# Fitting a minibinder to type-5 uracil-DNA glycosylase

This site on type-5 uracil-DNA glycosylase mixes arginines, polar side chains and aromatic rings across helices and loops. The chemical problem is to cover the greasy parts while compensating any polar groups that lose contact with water. The structures and binding effects here are computed estimates that still need experimental confirmation.

Target sequence: MARERGRRVSAGRAGPASPGAGWPADPATASTPVARTAPEVHQLAVAAADCAELDARVSVCRACPRLVAWREETAAVRRAAFADQPYWGRPVPSFGPPDARLLIVGLAPAAHGGNRTGRIFTGDRSGDWLFAALNRAGLARLPTSVAADDGQHLIDTRLVAAVRCAPPANRPTPQERDTCRPWLVRDLHLLRPGLRVIVVLGGFAWTALWPALGAAGYPLPPRRTPFGHGATVDLAGLSIIGCYHPSQQNTFTGRLTAPMLDQVFAEAVERLRESH

Starting 94-residue binder: DDDDLSYDDLVKILKDPSSSKKKKAKALKILAKYIALFNSPDYDFDNFLEDYTKEDKKNLRDRFEKNKDLIKKHLDDKQFKDYEKIIKKIEKYI

The two are predicted to dock like this:
Amino acid sequence: MARERGRRVSAGRAGPASPGAGWPADPATASTPVARTAPEVHQLAVAAADCAELDARVSVCRACPRLVAWREETAAVRRAAFADQPYWGRPVPSFGPPDARLLIVGLAPAAHGGNRTGRIFTGDRSGDWLFAALNRAGLARLPTSVAADDGQHLIDTRLVAAVRCAPPANRPTPQERDTCRPWLVRDLHLLRPGLRVIVVLGGFAWTALWPALGAAGYPLPPRRTPFGHGATVDLAGLSIIGCYHPSQQNTFTGRLTAPMLDQVFAEAVERLRESH
Amino acid sequence: DDDDLSYDDLVKILKDPSSSKKKKAKALKILAKYIALFNSPDYDFDNFLEDYTKEDKKNLRDRFEKNKDLIKKHLDDKQFKDYEKIIKKIEKYI
């Protein structure tokens, strides 16, 4: 590493946050094992004993070379608006309690959102929409999520991306989705005793979810329901609800409105209150 | 500006005779931002319309077309040409 000159954002310090070096809520240490291949993602995911260990191993994954290169280049270059802020630049772990009954599955971290802040859906417009709706529904303590140390906590809710690394153009490849799947499978397995509802944000996350549910031991229906806003599938005490992603384009075009987003979480909360 | 105004909100503001000049100017600034975004060489229209059905794409195209004359009154010639390009791009995905 190059010697510091002028401190902080020198060439040797630009780029991803070092595990265990003090980033708020960093689940990893310098000794956390690193997955570098798809088989290693599977091996390390299966062996994670709890959500804390899973989050740590996710946060240091290097199994997707294109995504590693992109997330780290973005963390080194930075957007002008955030040029004086350190970037996380690592895979973004799940956020929320390990015993949550609601799981929200998103697409992937944004390059200057979760890739910068280290928390999924945090520091961008999509996150602003999501966390405001979660707060209105009683599922998030604060109406905003802006930084890893902002005091935000999810209530009975855990938030995950189908792909844990920020991708170029917000578009992971099918191979990257598949390589990342064992991390999602392990979250589902660990949550299974209490998990009752999954809200799925967008078609990519919907497609990613079904093989992960199967691998986590859920009985899959013989035909997959097409993705749609409000599409609902019930599986042995688990409800899966489709929701349009609160992307910039969906919110601008009115494809997703705040009342539509509130209706999805109202349905999710109602299902949590019902016995089963 | 960080206001959460949708396309339909912007159209409503421009149509409403009681909207102040300041409110209309803010709406137009946001509209111009999205016109520029959707015409950017790097903007991924495949991703934009990924979850749209054929009927959804037709409805979006028709909404933009329906408001074309209103929008023209508020944009310069270059901005309006770029607005029309968005309609043509959506049409190609139908």
């Amino acid at each position: 590493m190059a010697r510091e000159r002028g401190r902080r954002v020198s060439a040797g310090r630009a780029g991803p946050a070092s595990p265990g070096a003090g980033w708020p809520a960093d689940p990893a240490t310098a000794s956390t094992p690193v997955a570098r291949t798809a088989p290693e993602v599977h091996q390390l995911a299966v062996a994670a004993a709890d959500c804390a260990e899973l989050d740590a191993r996710v946060s240091v994954c290097r199994a997707c070379p294109r995504l590693v290169a992109w997330r780290e280049e973005t963390a080194a270059v930075r957007r002008a608006a955030f040029a004086d802020q350190p970037y996380w630049g690592r895979p973004v772990p799940s956020f929320g309690p390990p015993d949550a009954r609601l799981l929200i599955v998103g697409l992937a971290p944004a390059a200057h959102g979760g890739n910068r802040t280290g928390r999924i859906f945090t520091g961008d417009r999509s996150g602003d929409w999501l966390f405001a709706a979660l707060n209105r529904a009683g599922l998030a303590r604060l109406p905003t999520s802006v930084a890893a140390d902002d005091g935000q906590h999810l209530i009975d809710t855990r938030l995950v991306a189908a792909v844990r690394c920020a991708p170029p153009a917000n578009r992971p490849t099918p191979q990257e989705r598949d390589t990342c799947r064992p991390w999602l499978v392990r979250d589902l397995h660990l949550l299974r005793p209490g998990l009752r509802v999954i809200v799925v944000l967008g078609g990519f996350a919907w497609t990613a979810l079904w093989p992960a549910l199967g691998a986590a031991g859920y009985p899959l229906p013989p035909r997959r329901t097409p993705f749609g806003h409000g599409a609902t599938v019930d599986l042995a005490g688990l409800s899966i609800i489709g929701c349009y992603h609160p992307s910039q384009q969906n919110t601008f075009t009115g494809r997703l409105t705040a009342p539509m987003l509130d209706q999805v979480f109202a349905e999710a909360v109602e299902r949590l209150r019902e016995s089963h | 500006d960080d206001d959460d105004l949708s396309y339909d909100d912007l159209v409503k503001i421009l149509k409403d005779p009681s909207s102040s000049k300041k409110k209309k100017a803010k709406a137009l600034k946001i509209l111009a931002k999205y016109i520029a975004l959707f015409n950017s060489p790097d903007y991924d229209f495949d991703n934009f319309l990924e979850d749209y059905t054929k009927e959804d794409k037709k409805n979006l195209r028709d909404r933009f077309e329906k408001n074309k004359d209103l929008i023209k009154k508020h944009l310069d010639d270059k901005q309006f040409k770029d607005y029309e390009k968005i309609i043509k791009k959506i049409e190609k995905y139908i």

Each design is compared with the parent sequence, meaning the best binder so far. Replacements are always in the binder and carry forward only where stated.

## Design 1: Y34N+Y52F

Binder Y34 rests against target Q248 and F252, while Y52 hydrogen-bonds to target T253 and lies against R255. Y34N+Y52F probably impairs binding in the prediction. N34 hydrogen-bonds to Q248 and still meets F252, while F52 keeps only R255. Either the lost ring or the lost T253 bond could be responsible.

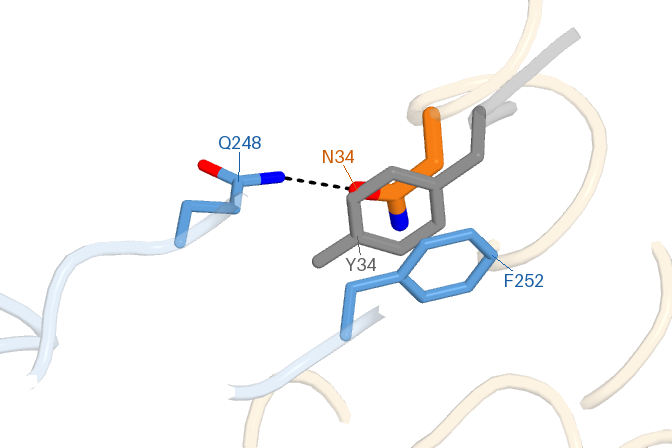
Y34N beside target Q248 and F252, with the old side chain gray, the new one orange and target residues blue. Throughout, dashed lines are the polar contacts of just the one model drawn; the description keeps to bonds found in a majority of the models.

## Design 2: L5Y+Y34K+L60M

L5 grazes target F252, Y34 covers Q248 and F252, and L60 meets T253. With these replacements in place, predicted engagement is far worse than for the parent sequence. Y5 and M60 keep similar contacts, and K34 hydrogen-bonds to Q248. Putting a charge beside F252 may be the main cost, though it isn't tested alone.

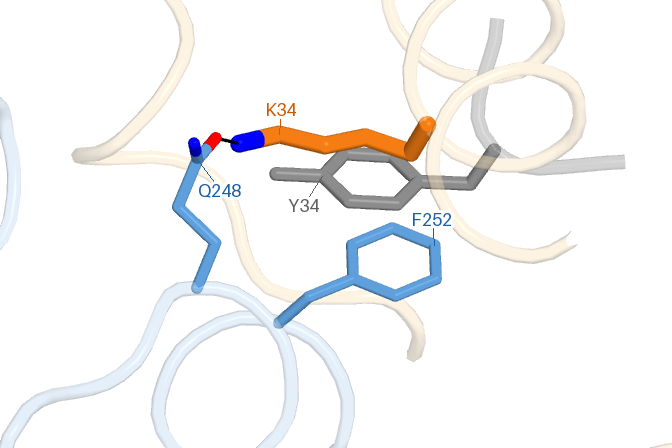
Y34K beside target Q248 and F252.

## Design 3: D4Q+L10F

Loop residue D4 forms a salt bridge with target R125 and a hydrogen bond with W129, while L10 touches target F252. The modelled interface after D4Q+L10F is plausibly less stable. Q4 retains W129 and F10 retains F252, so the missing salt bridge is a reasonable suspect.

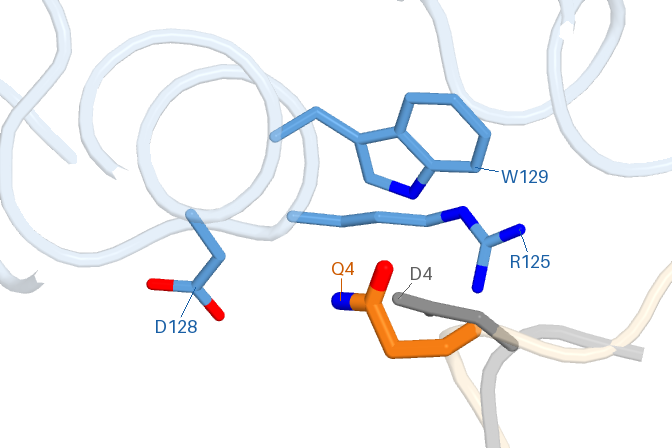
D4Q near target R125, D128 and W129.

## Design 4: L37F+F48W+Y52F

L37 hardly reaches target Q248, F48 sits against Q249 and T253, and Y52 contacts T253 and R255. This combination is predicted to favor binding and becomes the parent sequence.

F37, in helix 2, now rests on Q248. W48, in helix 3, keeps the old contacts and adds a hydrogen bond to target N250, while F52 gives up the T253 bond. Larger rings and the indole NH may improve the fit, but no single replacement can take the credit.

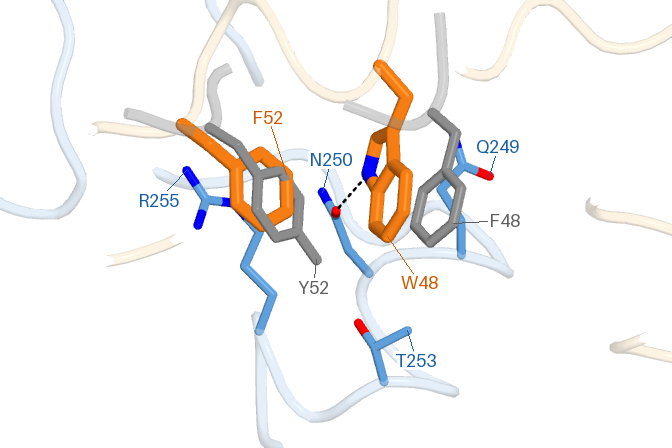
F48W+Y52F among target Q249, N250, T253 and R255.

## Design 5: Y34F

Y34 reaches from helix 2 to target Q248 and F252. Following Y34F, the binder is expected to bind more weakly. The ring now meets target F252 and T253, binder F37 loses Q248, and binder F38 loses F252. The hydroxyl may help position this whole aromatic cluster.

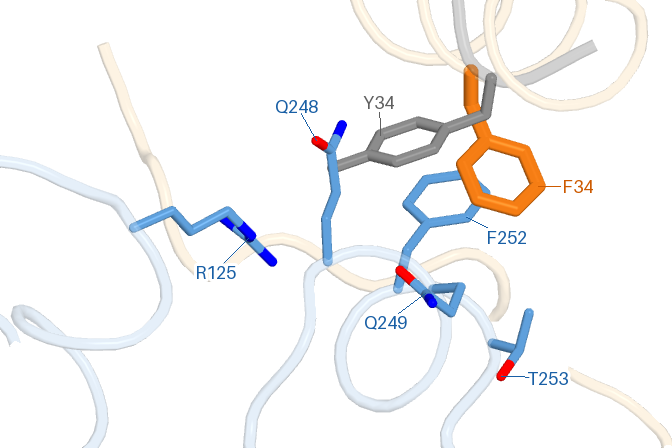
Y34F near target Q248, Q249, F252 and T253.

## Design 6: Y34L+W48F

Y34 contacts target Q248 and F252, and W48 contacts Q249, N250 and T253. Y34L+W48F probably impairs binding, and by a large computed margin. L34 keeps both partners, but F48 lacks the N250 bond. Other contacts disappear too, including binder D56's salt bridge to target R255, suggesting that the smaller side chains unsettle the wider interface.

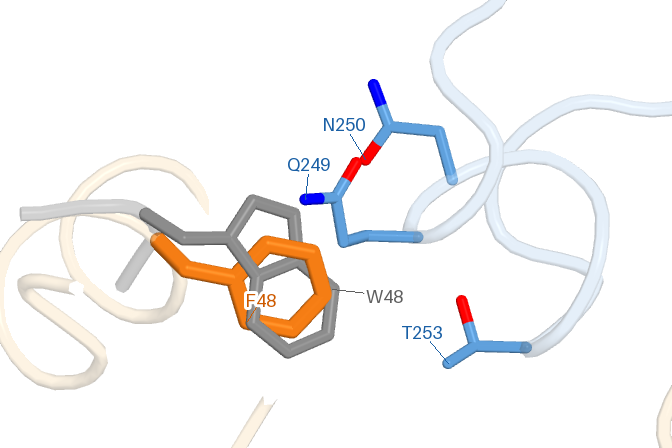
W48F beside target Q249, N250 and T253.

## Design 7: N47F

N47, in helix 3, lies against target R171. With N47F in place, the target is predicted to be engaged better, and the replacement is kept. F47 retains R171 and also reaches target L107 and F204, likely covering a hydrophobic patch that the small, polar asparagine leaves open. Binder E50 also gains a salt bridge to R171.

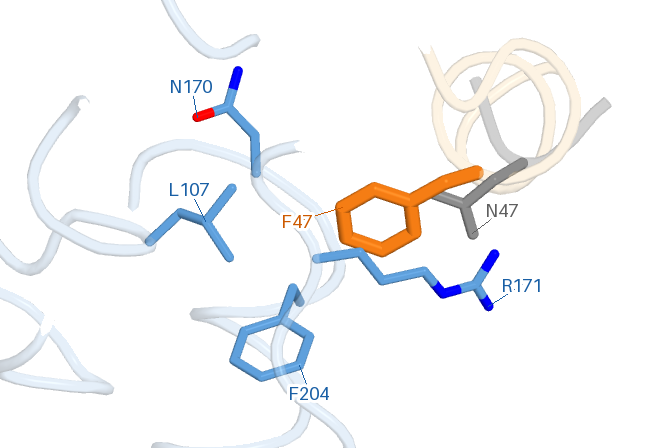
N47F among target L107, N170, R171 and F204.

## Design 8: D9E

D9, in helix 1, has no lasting contact with the target. The modelled interface after D9E is plausibly as stable as before. E9 finds no partner either, which likely explains why lengthening this acid matters so little.

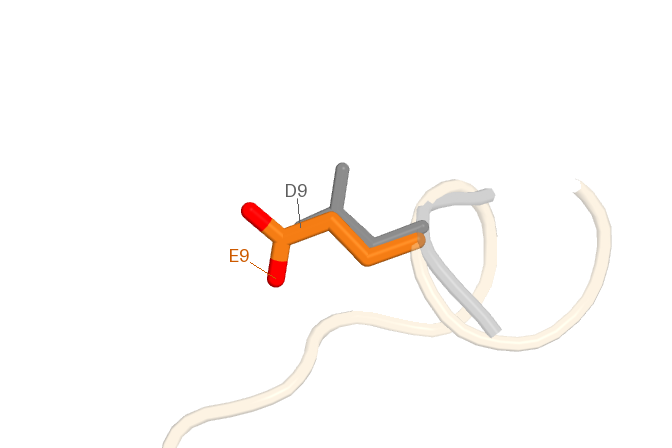
D9E, with no target residue near enough to show.

## Design 9: D42E+D56E

Loop residue D42 brushes target A169, and D56 in helix 4 pairs with target R255. D42E+D56E favors binding in the prediction, so both carry forward. E42 forms a salt bridge with target R79, while E56 keeps R255 and adds a hydrogen bond to target Y244. Binder Y34 also gains a hydrogen bond to target Q248. An extra methylene plausibly gives each acid useful reach, although their contributions aren't separated.

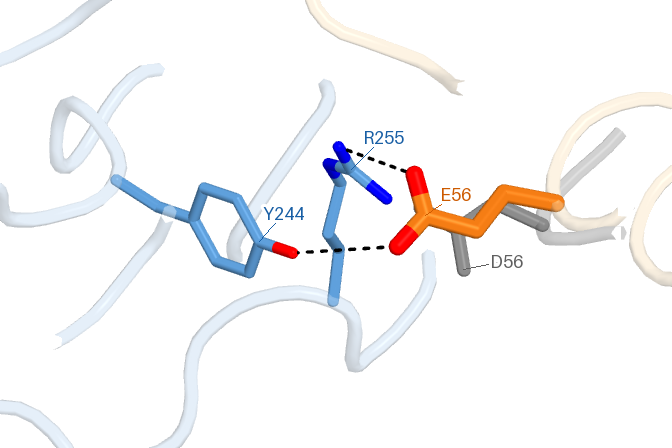
D56E beside target Y244 and R255.

## Design 10: F52Y

F52 sits in a loop against target R255. Following F52Y, predicted binding is weaker. Y52 keeps R255 and even hydrogen-bonds to target N250, but binder F37 loses target Q249 and binder F47 loses target P172. Accommodating the hydroxyl may cost more in packing and lost hydration than its bond repays.

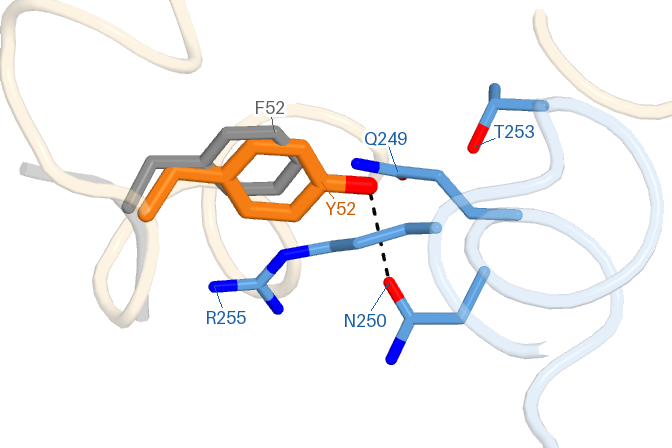
F52Y near target Q249, N250, T253 and R255.

## Design 11: L31M+P41S

L31 and P41 only skim target F252 and A169, respectively. L31M+P41S probably makes no real difference to predicted binding. Both new side chains remain peripheral. Binder Y34 loses its hydrogen bond to target Q248, suggesting that this particular bond is dispensable.

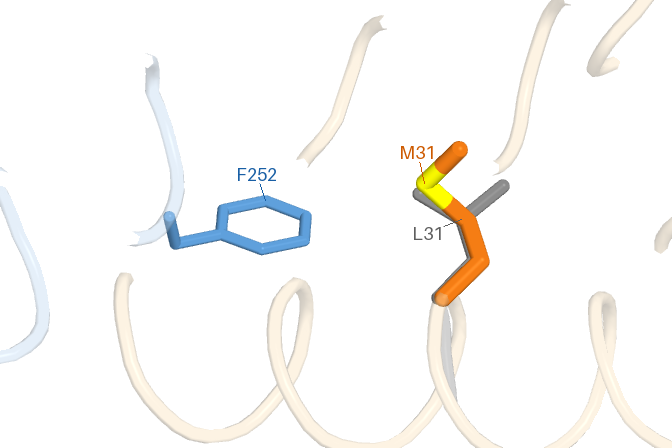
L31M near target F252.

## Design 12: F38H+F52Y

F38 spans target Q249, F252 and T253, while F52 meets R255. With both replacements in place, modelled engagement is worse. H38 makes only a hydrogen bond to Q249, and Y52 again bonds to target N250. Lost hydrophobic coverage may contribute, but F52Y is unfavorable alone, so histidine's share is uncertain.

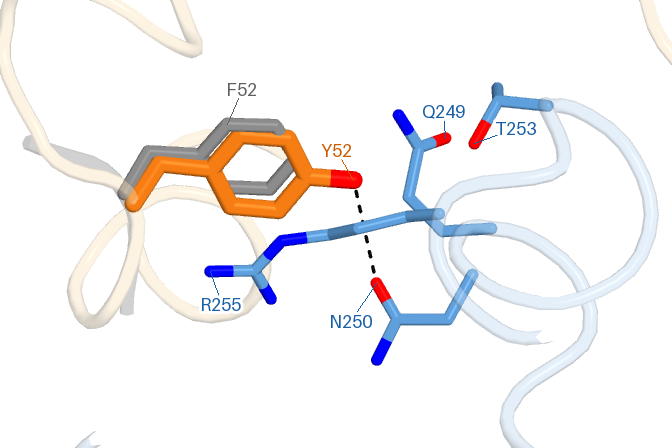
F52Y beside target Q249, N250, T253 and R255.

## Design 13: D3E+F47I

D3's backbone hydrogen-bonds to target R125, and F47 covers target L107, R171, P172 and F204. The computed interface after D3E+F47I is plausibly less stable. E3 gains a salt bridge to R125, but I47 misses P172 and F204. The patch seems to need a ring's reach as well as its hydrophobicity.

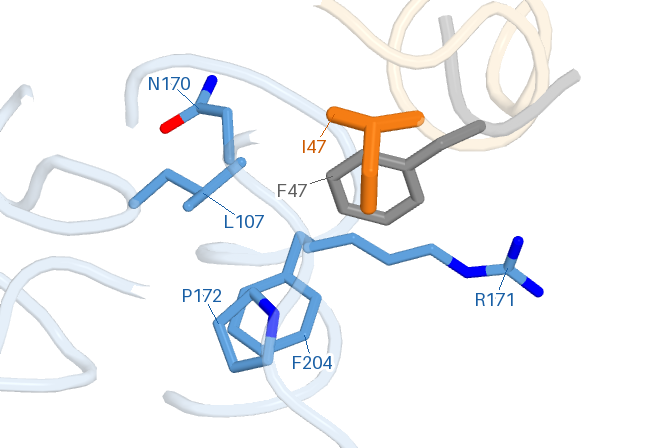
F47I among target L107, R171, P172 and F204.

## Design 14: E42K+F47K+F64I

E42 pairs with target R79, F47 covers the patch around target F204, and F64 grazes target T253. These replacements are predicted to strongly disfavor binding. K42 loses the salt bridge, and neither K47 nor I64 holds a target contact. Lysines near target R79 and R171 probably add repulsion to the lost packing.

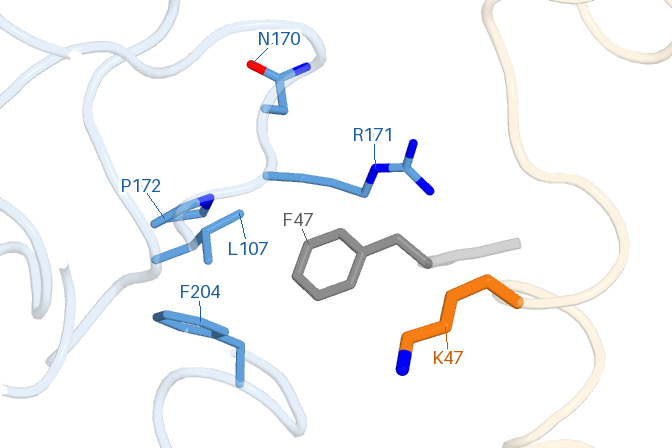
F47K among target L107, R171, P172 and F204.

## Design 15: D3N+F52Y+L60Q

D3 bonds through its backbone to target R125, F52 meets R255, and L60 rests on T253. Following these replacements, the binder is expected to bind more weakly. N3 preserves the backbone bond, Y52 bonds to target N250, and Q60 makes only glancing contact. F52Y could explain the result, with looser packing at position 60 possibly adding to it.

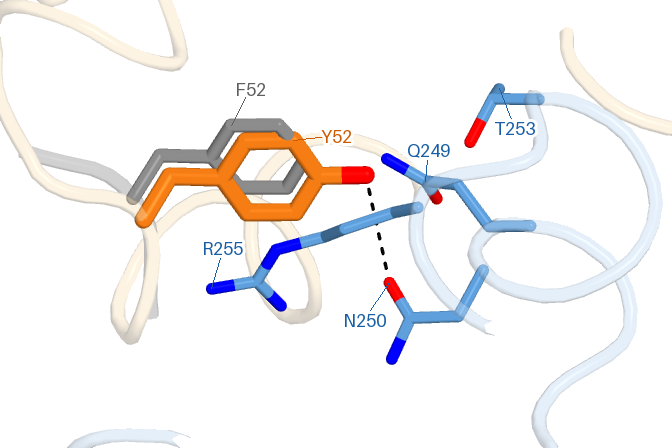
F52Y among target Q249, N250, T253 and R255.

## Design 16: L5S+L10F

L5 brushes target F252, while L10 sits against it. L5S+L10F probably leaves computed binding about the same. S5 stays marginal and F10 keeps the contact. This tolerance points toward D4Q as the problem in design 3, though the parent sequences differ.

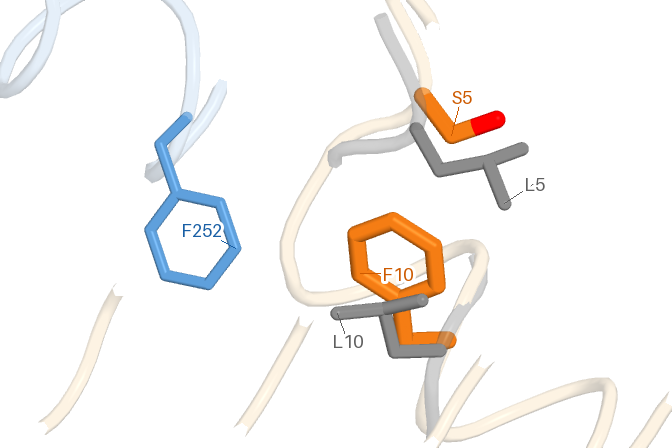
L5S+L10F near target F252.

## What this target wants from a binder

The best binder is design 9, carrying L37F+D42E+N47F+F48W+Y52F+D56E. It is predicted to bind far better than the start, with a confidently modelled interface.

Final sequence: DDDDLSYDDLVKILKDPSSSKKKKAKALKILAKYIAFFNSPEYDFDFWLEDFTKEEKKNLRDRFEKNKDLIKKHLDDKQFKDYEKIIKKIEKYI

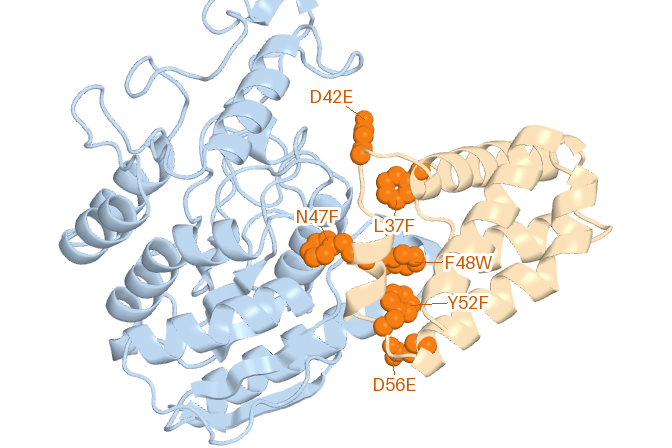
The final complex, with the target pale blue, the binder pale orange and side chains that differ from the start as orange spheres.

The predictions favor a largely aromatic face around target Q248 to T253, built from binder Y7, Y34, F37, F38 and W48 and flanked by L10 and L60. Single replacements give the clearest preferences: tyrosine at binder position 34, phenylalanine at 47 against target L107 and F204, and phenylalanine at 52 against target R255.

Around those rings, the predictions favor acids that can reach the target's arginines: D4 for R125, E42 for R79, D44 and E50 for R171, and E56 for R255. They argue against shrinking the central rings, placing lysines near those arginines, or adding a hydrogen bond at the expense of packing.